The target was a PAAR domain-containing protein from Gammaproteobacteria, possibly a single domain of it.

Target sequence: MRTIIQGKKVILVGDTTTTGGKVLSGSPLANQTQALARKGDPVFCPACKATGMISEGSTLANIAGVEIALEGHKVTCGCPDGCKLVASA

Starting binder sequence: DEREVRLHLLIMRIAAANFRRNEETLSRRGRRPYLEVFEENLEEMRRMRRRNPRLRREVDEVIDIVERYLRILRQ

Predicted complex (target, then binder):
Amino acid sequence: MRTIIQGKKVILVGDTTTTGGKVLSGSPLANQTQALARKGDPVFCPACKATGMISEGSTLANIAGVEIALEGHKVTCGCPDGCKLVASA
Amino acid sequence: DEREVRLHLLIMRIAAANFRRNEETLSRRGRRPYLEVFEENLEEMRRMRRRNPRLRREVDEVIDIVERYLRILRQ
Repeated sequence: MRTIIQGKKVILVGDTTTTGGKVLSGSPLANQTQALARKGDPVFCPACKATGMISEGSTLANIAGVEIALEGHKVTCGCPDGCKLVASA
Repeated sequence: DEREVRLHLLIMRIAAANFRRNEETLSRRGRRPYLEVFEENLEEMRRMRRRNPRLRREVDEVIDIVERYLRILRQ
């Protein structure tokens, strides 16, 4: 079960995007296998074959001042339509 | 599993700490998202408590914090 913040699931490393991308890294504060994604974390986008970054985050929860990413948050990549985070579970 | 529970508790502690830091400056409208987050997750933590007896004390610490803040936010 994923934690829900503002009605949206938190995002972990390995989660996907609406264009089939993957979150590449995150904060390992809880443990090494369940790193939380935050605003600014890298996301590979296979549609544009570029590494983009998460460009939104929660205003309620941050780690060291960096906002935690949630499902539906924007990823800035090379795609003109952009993409959004999807929780894999 | 216990890793998922601990991650959940960590995130709730993070949200609670953010509320605590901003409590004195938050408007009534600014407090509403905290009310929603704490309400959305309280039942899940109670389920986690029941399913994970080895983690009961850790979960209770966070439930207590969340319930305290909910009483403040519901005023």

The site consisted of target loops, where hydrophobic Ile5, Val10, Leu12, Leu36, Leu60 and Ile63 lay among polar Thr3, Thr33, Gln34 and Asn62. The 75-residue minibinder met it with two helices. All structures and outcomes described here were predicted by computer models, and none was tested in the laboratory. Each trial edited the parent sequence, meaning the best design up to that point, and only improvements were carried forward.

## Trial 1: Position 44

The Glu44 to Gln variant was expected to bind about as well as the parent sequence. Both side chains rested against target Met1 from helix 2, suggesting that this contact did not need a charge.

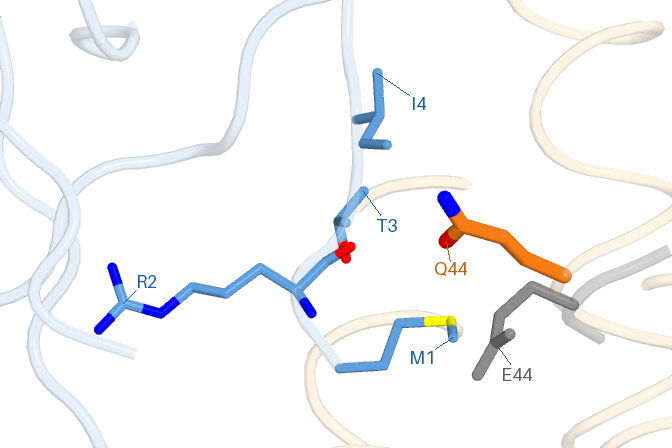
Glu44 to Gln beside target Met1 and Thr3, with the old side chain gray, the new one orange and target residues blue. These views use one predicted model apiece and draw its polar contacts as dashes; the description keeps to bonds found in a majority of the models.

## Trial 2: Positions 11, 14, 21 and 41

The variant with Ile11 to Met, Ile14 to Arg, Arg21 to Met and Asn41 to Glu was predicted to bind less avidly than the parent sequence. Ile11 had packed against target Thr3, Ile5, Val10 and Leu36, and Asn41 had hydrogen-bonded to the target's Ile4 backbone. The variant could not be placed reliably, leaving the cause unresolved.

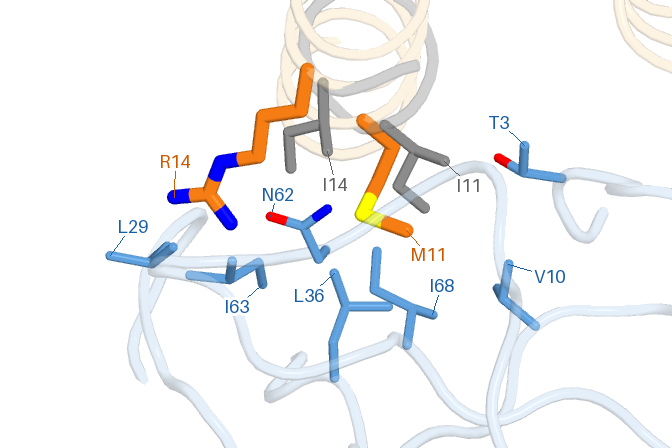
Ile11 to Met and Ile14 to Arg, overlaid on the earlier design's pose, near target Val10, Leu36 and Ile63.

## Trial 3: Position 4

Glu4 to Gln left predicted binding roughly equal to that of the parent sequence. Acid and amide alike only grazed target Met1 and Gln34 from the start of helix 1, so little seemed to be at stake.

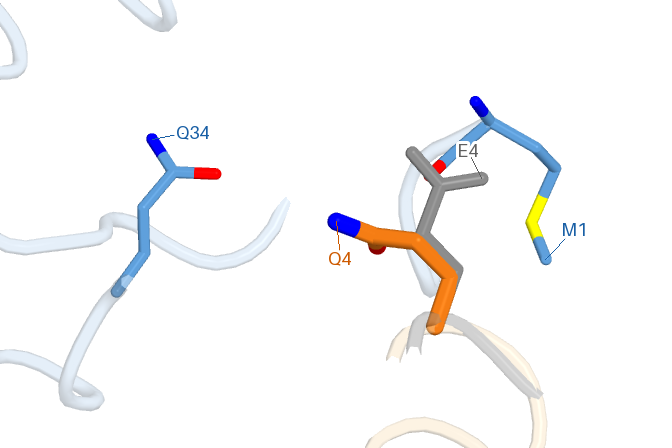
Glu4 to Gln beside target Met1 and Gln34.

## Trial 4: Positions 3, 8, 33 and 40

Together, Arg3 to Ala, His8 to Met, Pro33 to Thr and Glu40 to Val seemed to hurt modelled binding. Arg3, His8 and Glu40 had hydrogen-bonded to target Thr33, Thr3 and the Gly7 backbone, respectively. Their nonpolar replacements were poorly suited to such bonds, although no dependable pose emerged to support that explanation.

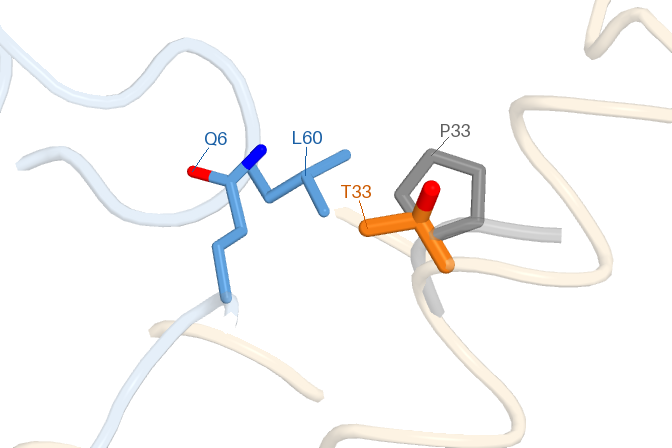
Pro33 to Thr beside target Gln6 and Leu60.

## Trial 5: Positions 3, 7, 18 and 34

The variant with Arg3 to Pro, Leu7 to Tyr, Asn18 to Gly and Tyr34 to Gln was expected to bind less tightly than the parent sequence. Leu7 had nestled against target Leu12, Gln34 and Leu36, while Asn18 and Tyr34 met target Leu60. The new contacts were uncertain. Disturbed packing was one possible cause, and proline and glycine may also have destabilized helix 1.

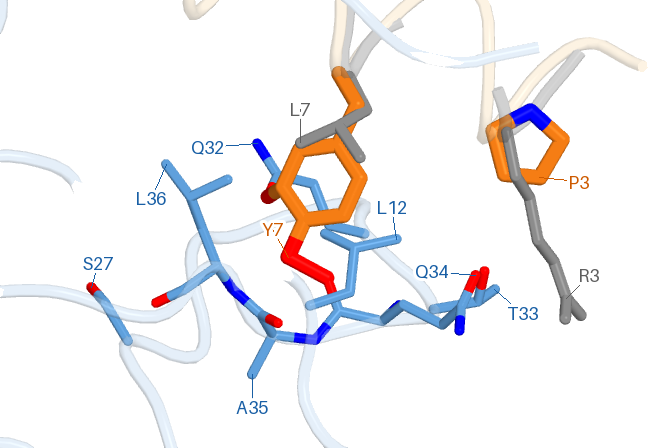
Leu7 to Tyr and Arg3 to Pro near target Leu12, Thr33, Gln34 and Leu36.

## Trial 6: Position 3

The Arg3 to Ala variant was predicted to bind about as well as the parent sequence. Alanine gave up the hydrogen bond to target Thr33 and merely brushed that loop, so the bond appeared dispensable.

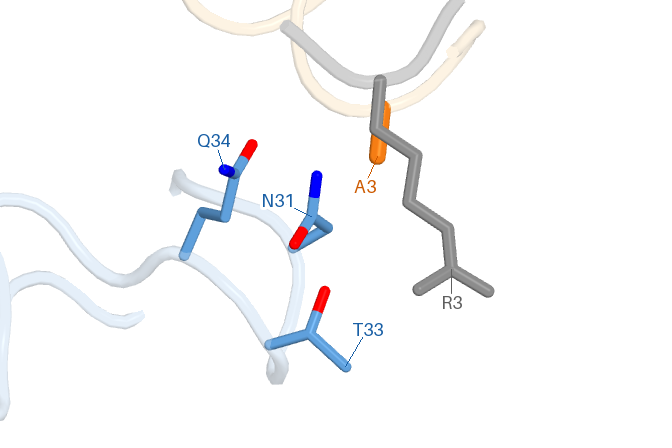
Arg3 to Ala beside target Asn31, Thr33 and Gln34.

## Trial 7: Position 14

Ile14 to Arg made a stronger predicted binder and was carried forward. Isoleucine, on helix 1, had lain against target Ala61, Asn62 and Ile63, whereas arginine hydrogen-bonded to the backbone of target Asn62. Loops often leave carbonyls exposed, which may have suited this long hydrogen-bond donor.

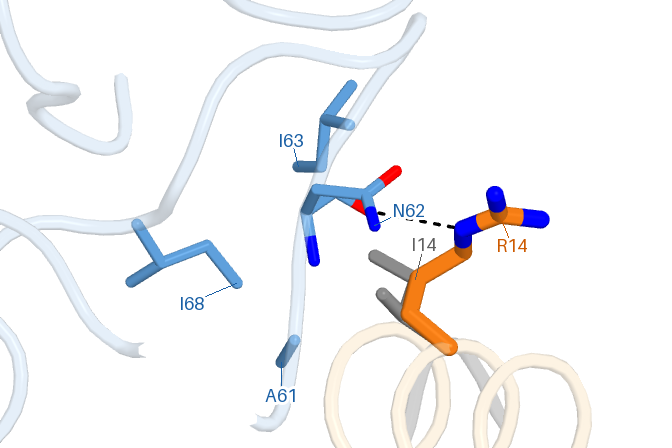
Ile14 to Arg beside target Ala61, Asn62, Ile63 and Ile68.

## Trial 8: Positions 8, 10, 12 and 15

His8 to Ile, Leu10 to Phe, Met12 to Val and Ala15 to Leu, all on helix 1, seemed to hurt modelled binding severely. His8 had hydrogen-bonded to target Thr3, which an isoleucine side chain cannot do, and Leu10 had leaned on target Leu29. The other two positions had made only glancing contact. Without a trustworthy pose, no single edit could be blamed.

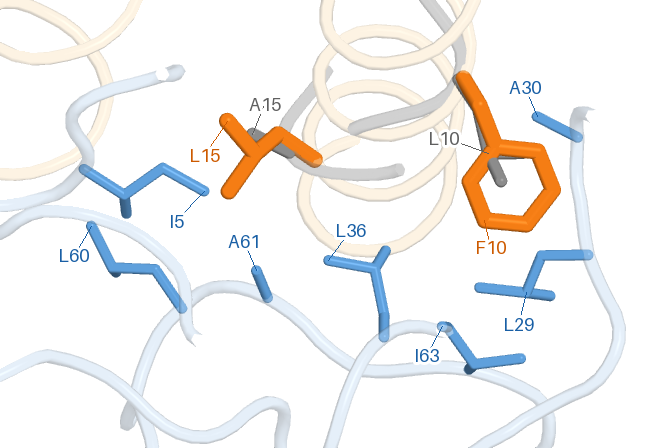
Leu10 to Phe and Ala15 to Leu near target Ile5, Leu29, Leu36 and Leu60.

## Trial 9: Position 15

The Ala15 to Val variant was expected to bind more tightly than the parent sequence, and replaced it. Alanine had skimmed target Leu60 and Ala61, and valine also reached target Ile5, though still lightly. The larger side chain may have begun to fill a hydrophobic gap, outweighing the lost contact between binder Val37 and target Leu60.

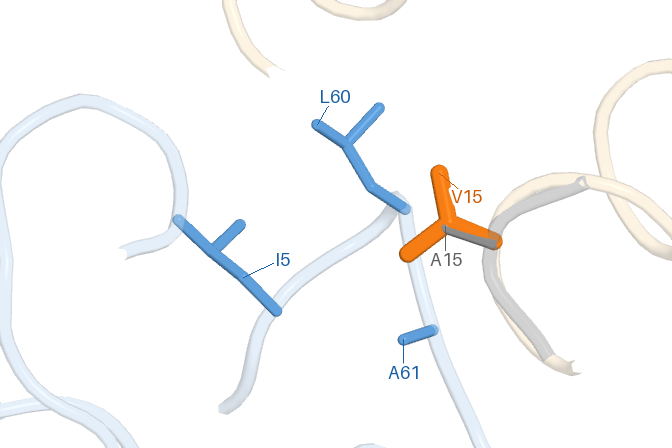
Ala15 to Val beside target Ile5, Leu60 and Ala61.

## Trial 10: Position 11

The Ile11 to Gly variant was predicted to bind less avidly than the parent sequence. Packing against target Thr3, Ile5, Val10 and Leu36 dwindled to faint contact with Thr3 and Leu36. Glycine probably left a cavity and loosened the helix, even though binder Leu10 gained contact with target Leu36.

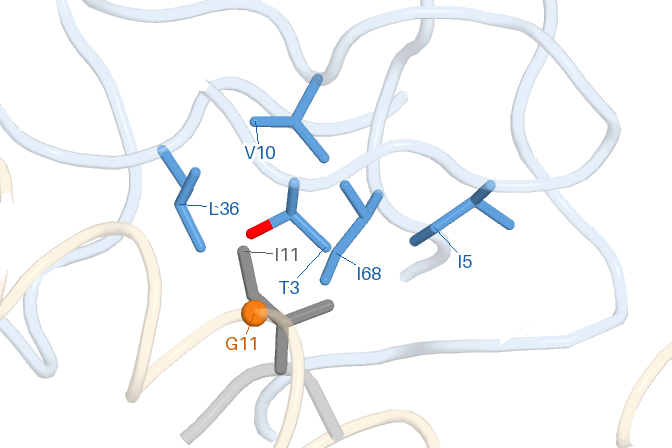
Ile11 to Gly beside target Thr3, Ile5, Val10 and Leu36.

## Trial 11: Positions 4, 14, 15 and 33

Glu4 to Asp, Arg14 to Ile, Val15 to Leu and Pro33 to Glu produced a stronger predicted binder, which became the parent sequence. Asp4 hydrogen-bonded to target Gln34, which glutamate had only grazed. Ile14 traded arginine's backbone bond for packing against target Ile63 and Ile68. Leu15 settled against target Ile5, Leu60 and Ala61, and Glu33, like proline, met target Leu60.

Among other shifts, binder Asn18 exchanged a backbone hydrogen bond with target Thr59 for one with target Asn62, and Ile11 lost contact with target Ile5. Fuller hydrophobic packing plausibly contributed to the gain, but none of these edits was isolated.

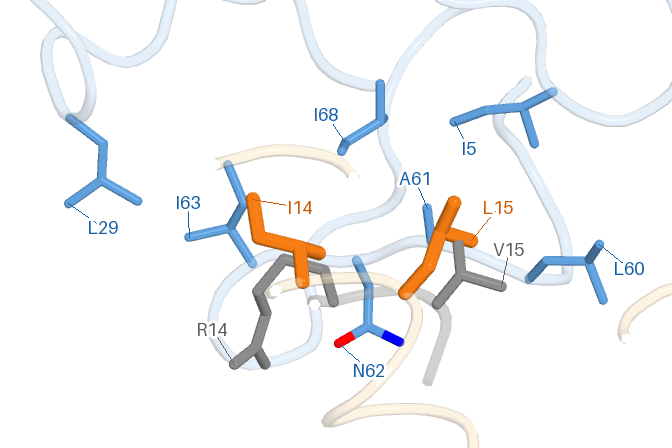
Arg14 to Ile and Val15 to Leu near target Ile5, Leu60, Ile63 and Ile68.

## Trial 12: Position 40

The Glu40 to Ile edit seemed to do nothing to modelled binding. In this parent sequence, Glu40 on helix 2 had no persistent target contact, and isoleucine found none either.

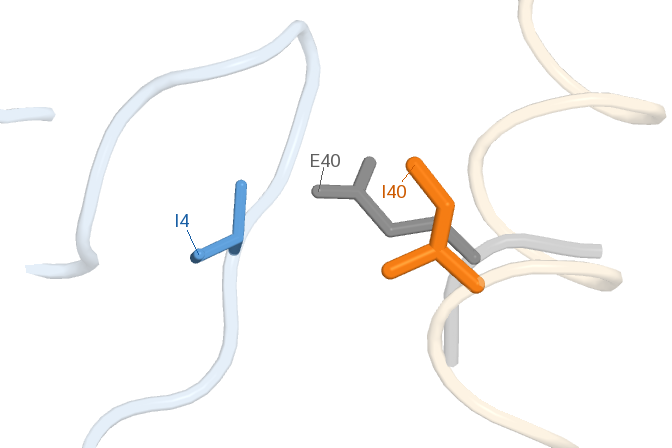
Glu40 to Ile with target Ile4.

## Trial 13: Positions 4, 18, 41 and 48

The variant with Asp4 to Ile, Asn18 to Glu, Asn41 to Leu and Met48 to Glu was expected to bind far less tightly than the parent sequence. Hydrogen bonds to target Gln34 and the target backbone at Ile4, Leu60 and Asn62 disappeared, as did position 48's contact with target Met1. In return, binder Ile4 met target Met1, Leu41 met target Ile5, and Glu18 formed a different hydrogen bond to target Asn62. These were apparently poor substitutes, and binder Leu7 also lost packing.

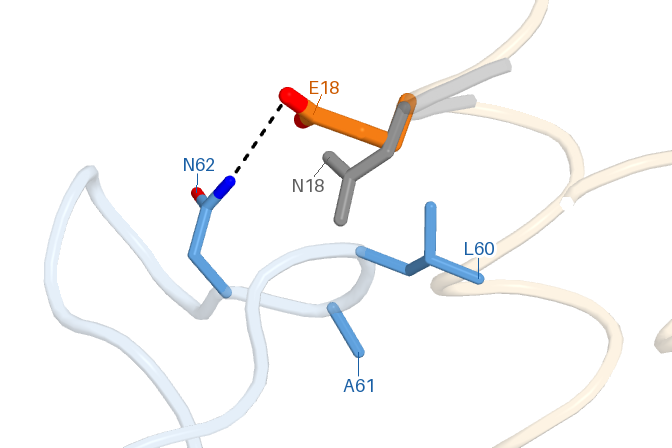
Asn18 to Glu beside target Leu60, Ala61 and Asn62.

## Trial 14: Position 18

The Asn18 to Arg variant was predicted to bind less avidly than the parent sequence. Asparagine had bridged the backbones of target Leu60 and Asn62 with hydrogen bonds, while arginine simply lay against Leu60. Binder Leu10 and Ile14 lost contacts too. A short amide seemed to fit this loop better.

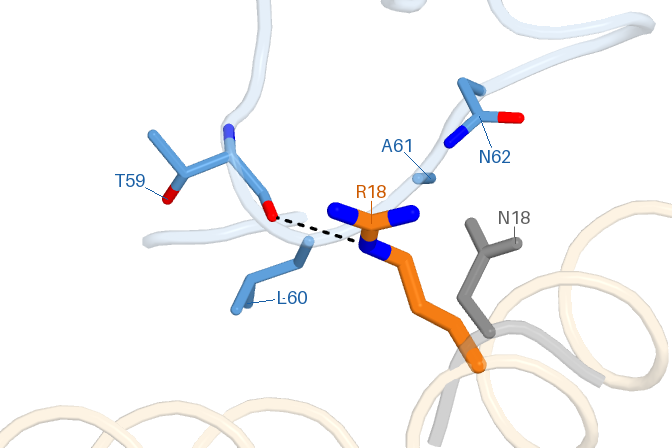
Asn18 to Arg beside target Thr59, Leu60, Ala61 and Asn62.

## Trial 15: Positions 8, 34, 40 and 41

His8 to Thr, Tyr34 to Trp, Glu40 to Val and Asn41 to Phe left a much weaker predicted binder. Thr8 preserved the hydrogen bond to target Thr3, and Val40 stayed out of steady contact. Trp34 still touched target Leu60 but lost tyrosine's bond to its backbone. Phe41 swapped the bond to the target's Ile4 backbone for packing against target Thr3 and Ile5. Losing these backbone anchors may have driven the decline.

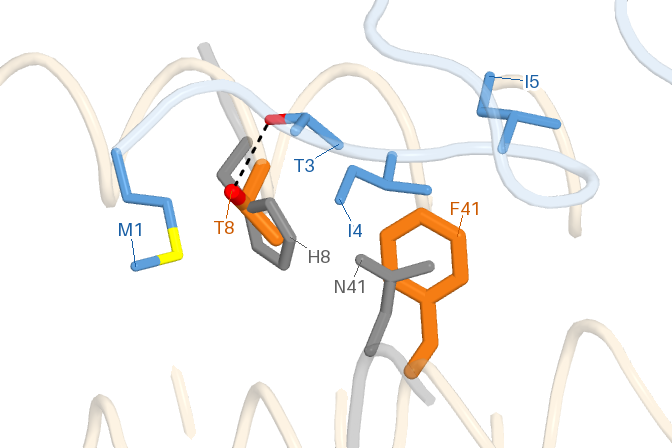
Asn41 to Phe and His8 to Thr near target Met1, Thr3, Ile4 and Ile5.

## Trial 16: Position 11

The Ile11 to Thr edit seemed to hurt modelled binding. Threonine kept contact with target Thr3 but lost target Val10 and Leu36. As with glycine, this suggested that the patch needed a larger, nonpolar side chain.

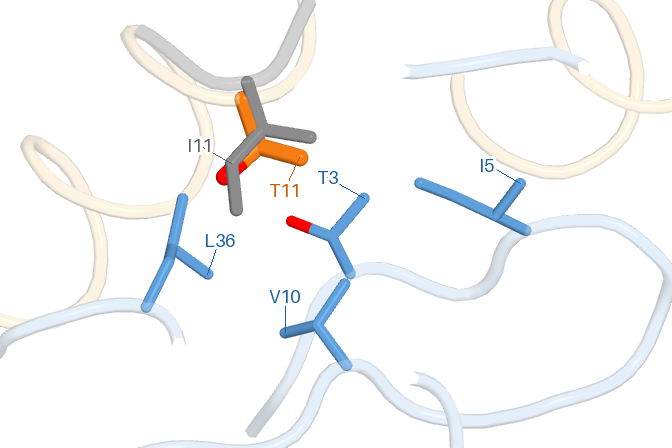
Ile11 to Thr beside target Thr3, Val10 and Leu36.

## Trial 17: Positions 3, 18, 37 and 48

The variant with Arg3 to His, Asn18 to Ser, Val37 to Trp and Met48 to Leu was expected to bind far less tightly than the parent sequence. His3 lost the bond to target Thr33, Ser18 held the target backbone at Asn62 but not Leu60, and Leu48 still met target Met1. Trp37 retained valine's packing partners and bonded to the target's Ile4 backbone, while binder Asn41 lost its bond there and Leu15 lost target Ile5. The bulky ring may have crowded its neighbors.

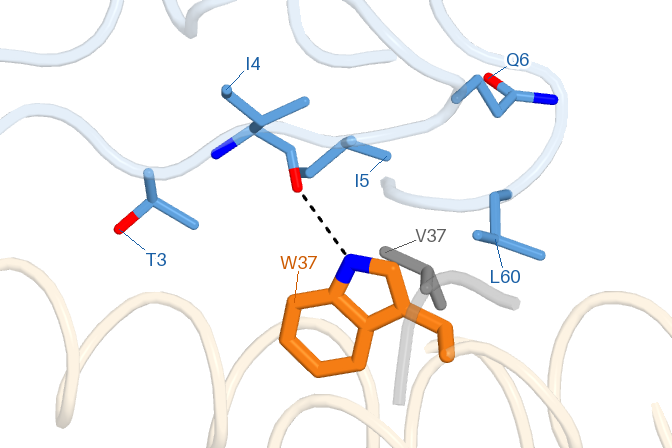
Val37 to Trp beside target Ile4, Ile5 and Leu60.

## Trial 18: Position 10

The Leu10 to Phe variant was predicted to bind about as well as the parent sequence. The ring kept contact with target Leu29 and exchanged target Ala30 for Leu36, apparently an even hydrophobic trade.

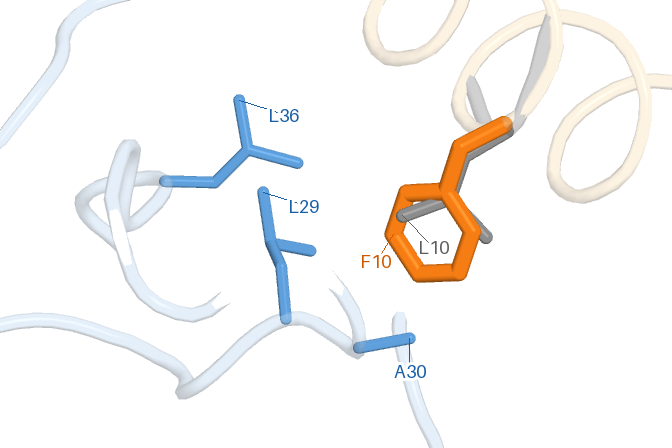
Leu10 to Phe beside target Leu29, Ala30 and Leu36.

## What the predictions favored

The best design came from trial 11 and was predicted to bind far better than the start. Its net edits were Glu4 to Asp, Ala15 to Leu and Pro33 to Glu.

Final binder sequence: DERDVRLHLLIMRILAANFRRNEETLSRRGRREYLEVFEENLEEMRRMRRRNPRLRREVDEVIDIVERYLRILRQ

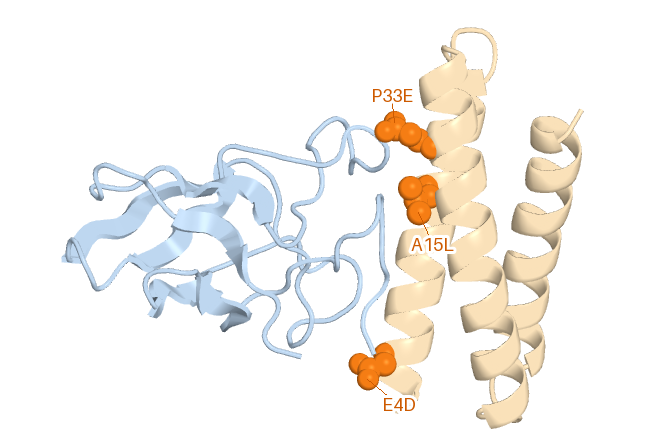
The final complex, with the target pale blue, the binder pale orange and side chains that differ from the start as orange spheres.

The predictions favored a hydrophobic face on binder helix 1, formed by Leu7, Leu10, Ile11, Ile14 and Leu15. Position 11 preferred isoleucine to smaller residues, and position 15 benefited from more aliphatic bulk than alanine. Position 10 tolerated phenylalanine. Position 14 could either pack or hydrogen-bond, with arginine ahead in the only isolated comparison.

Around that face, the models favored hydrogen bonds to the target's loop backbone, most clearly from binder Asn18 and, judging by combined edits, from Tyr34 and Asn41. Single edits at binder positions 3, 4, 40 and 44 made little difference. The changes to avoid were shrinking Ile11, replacing the short amide of Asn18 and, less certainly, removing the amide of Asn41 or putting a large aromatic ring at position 37.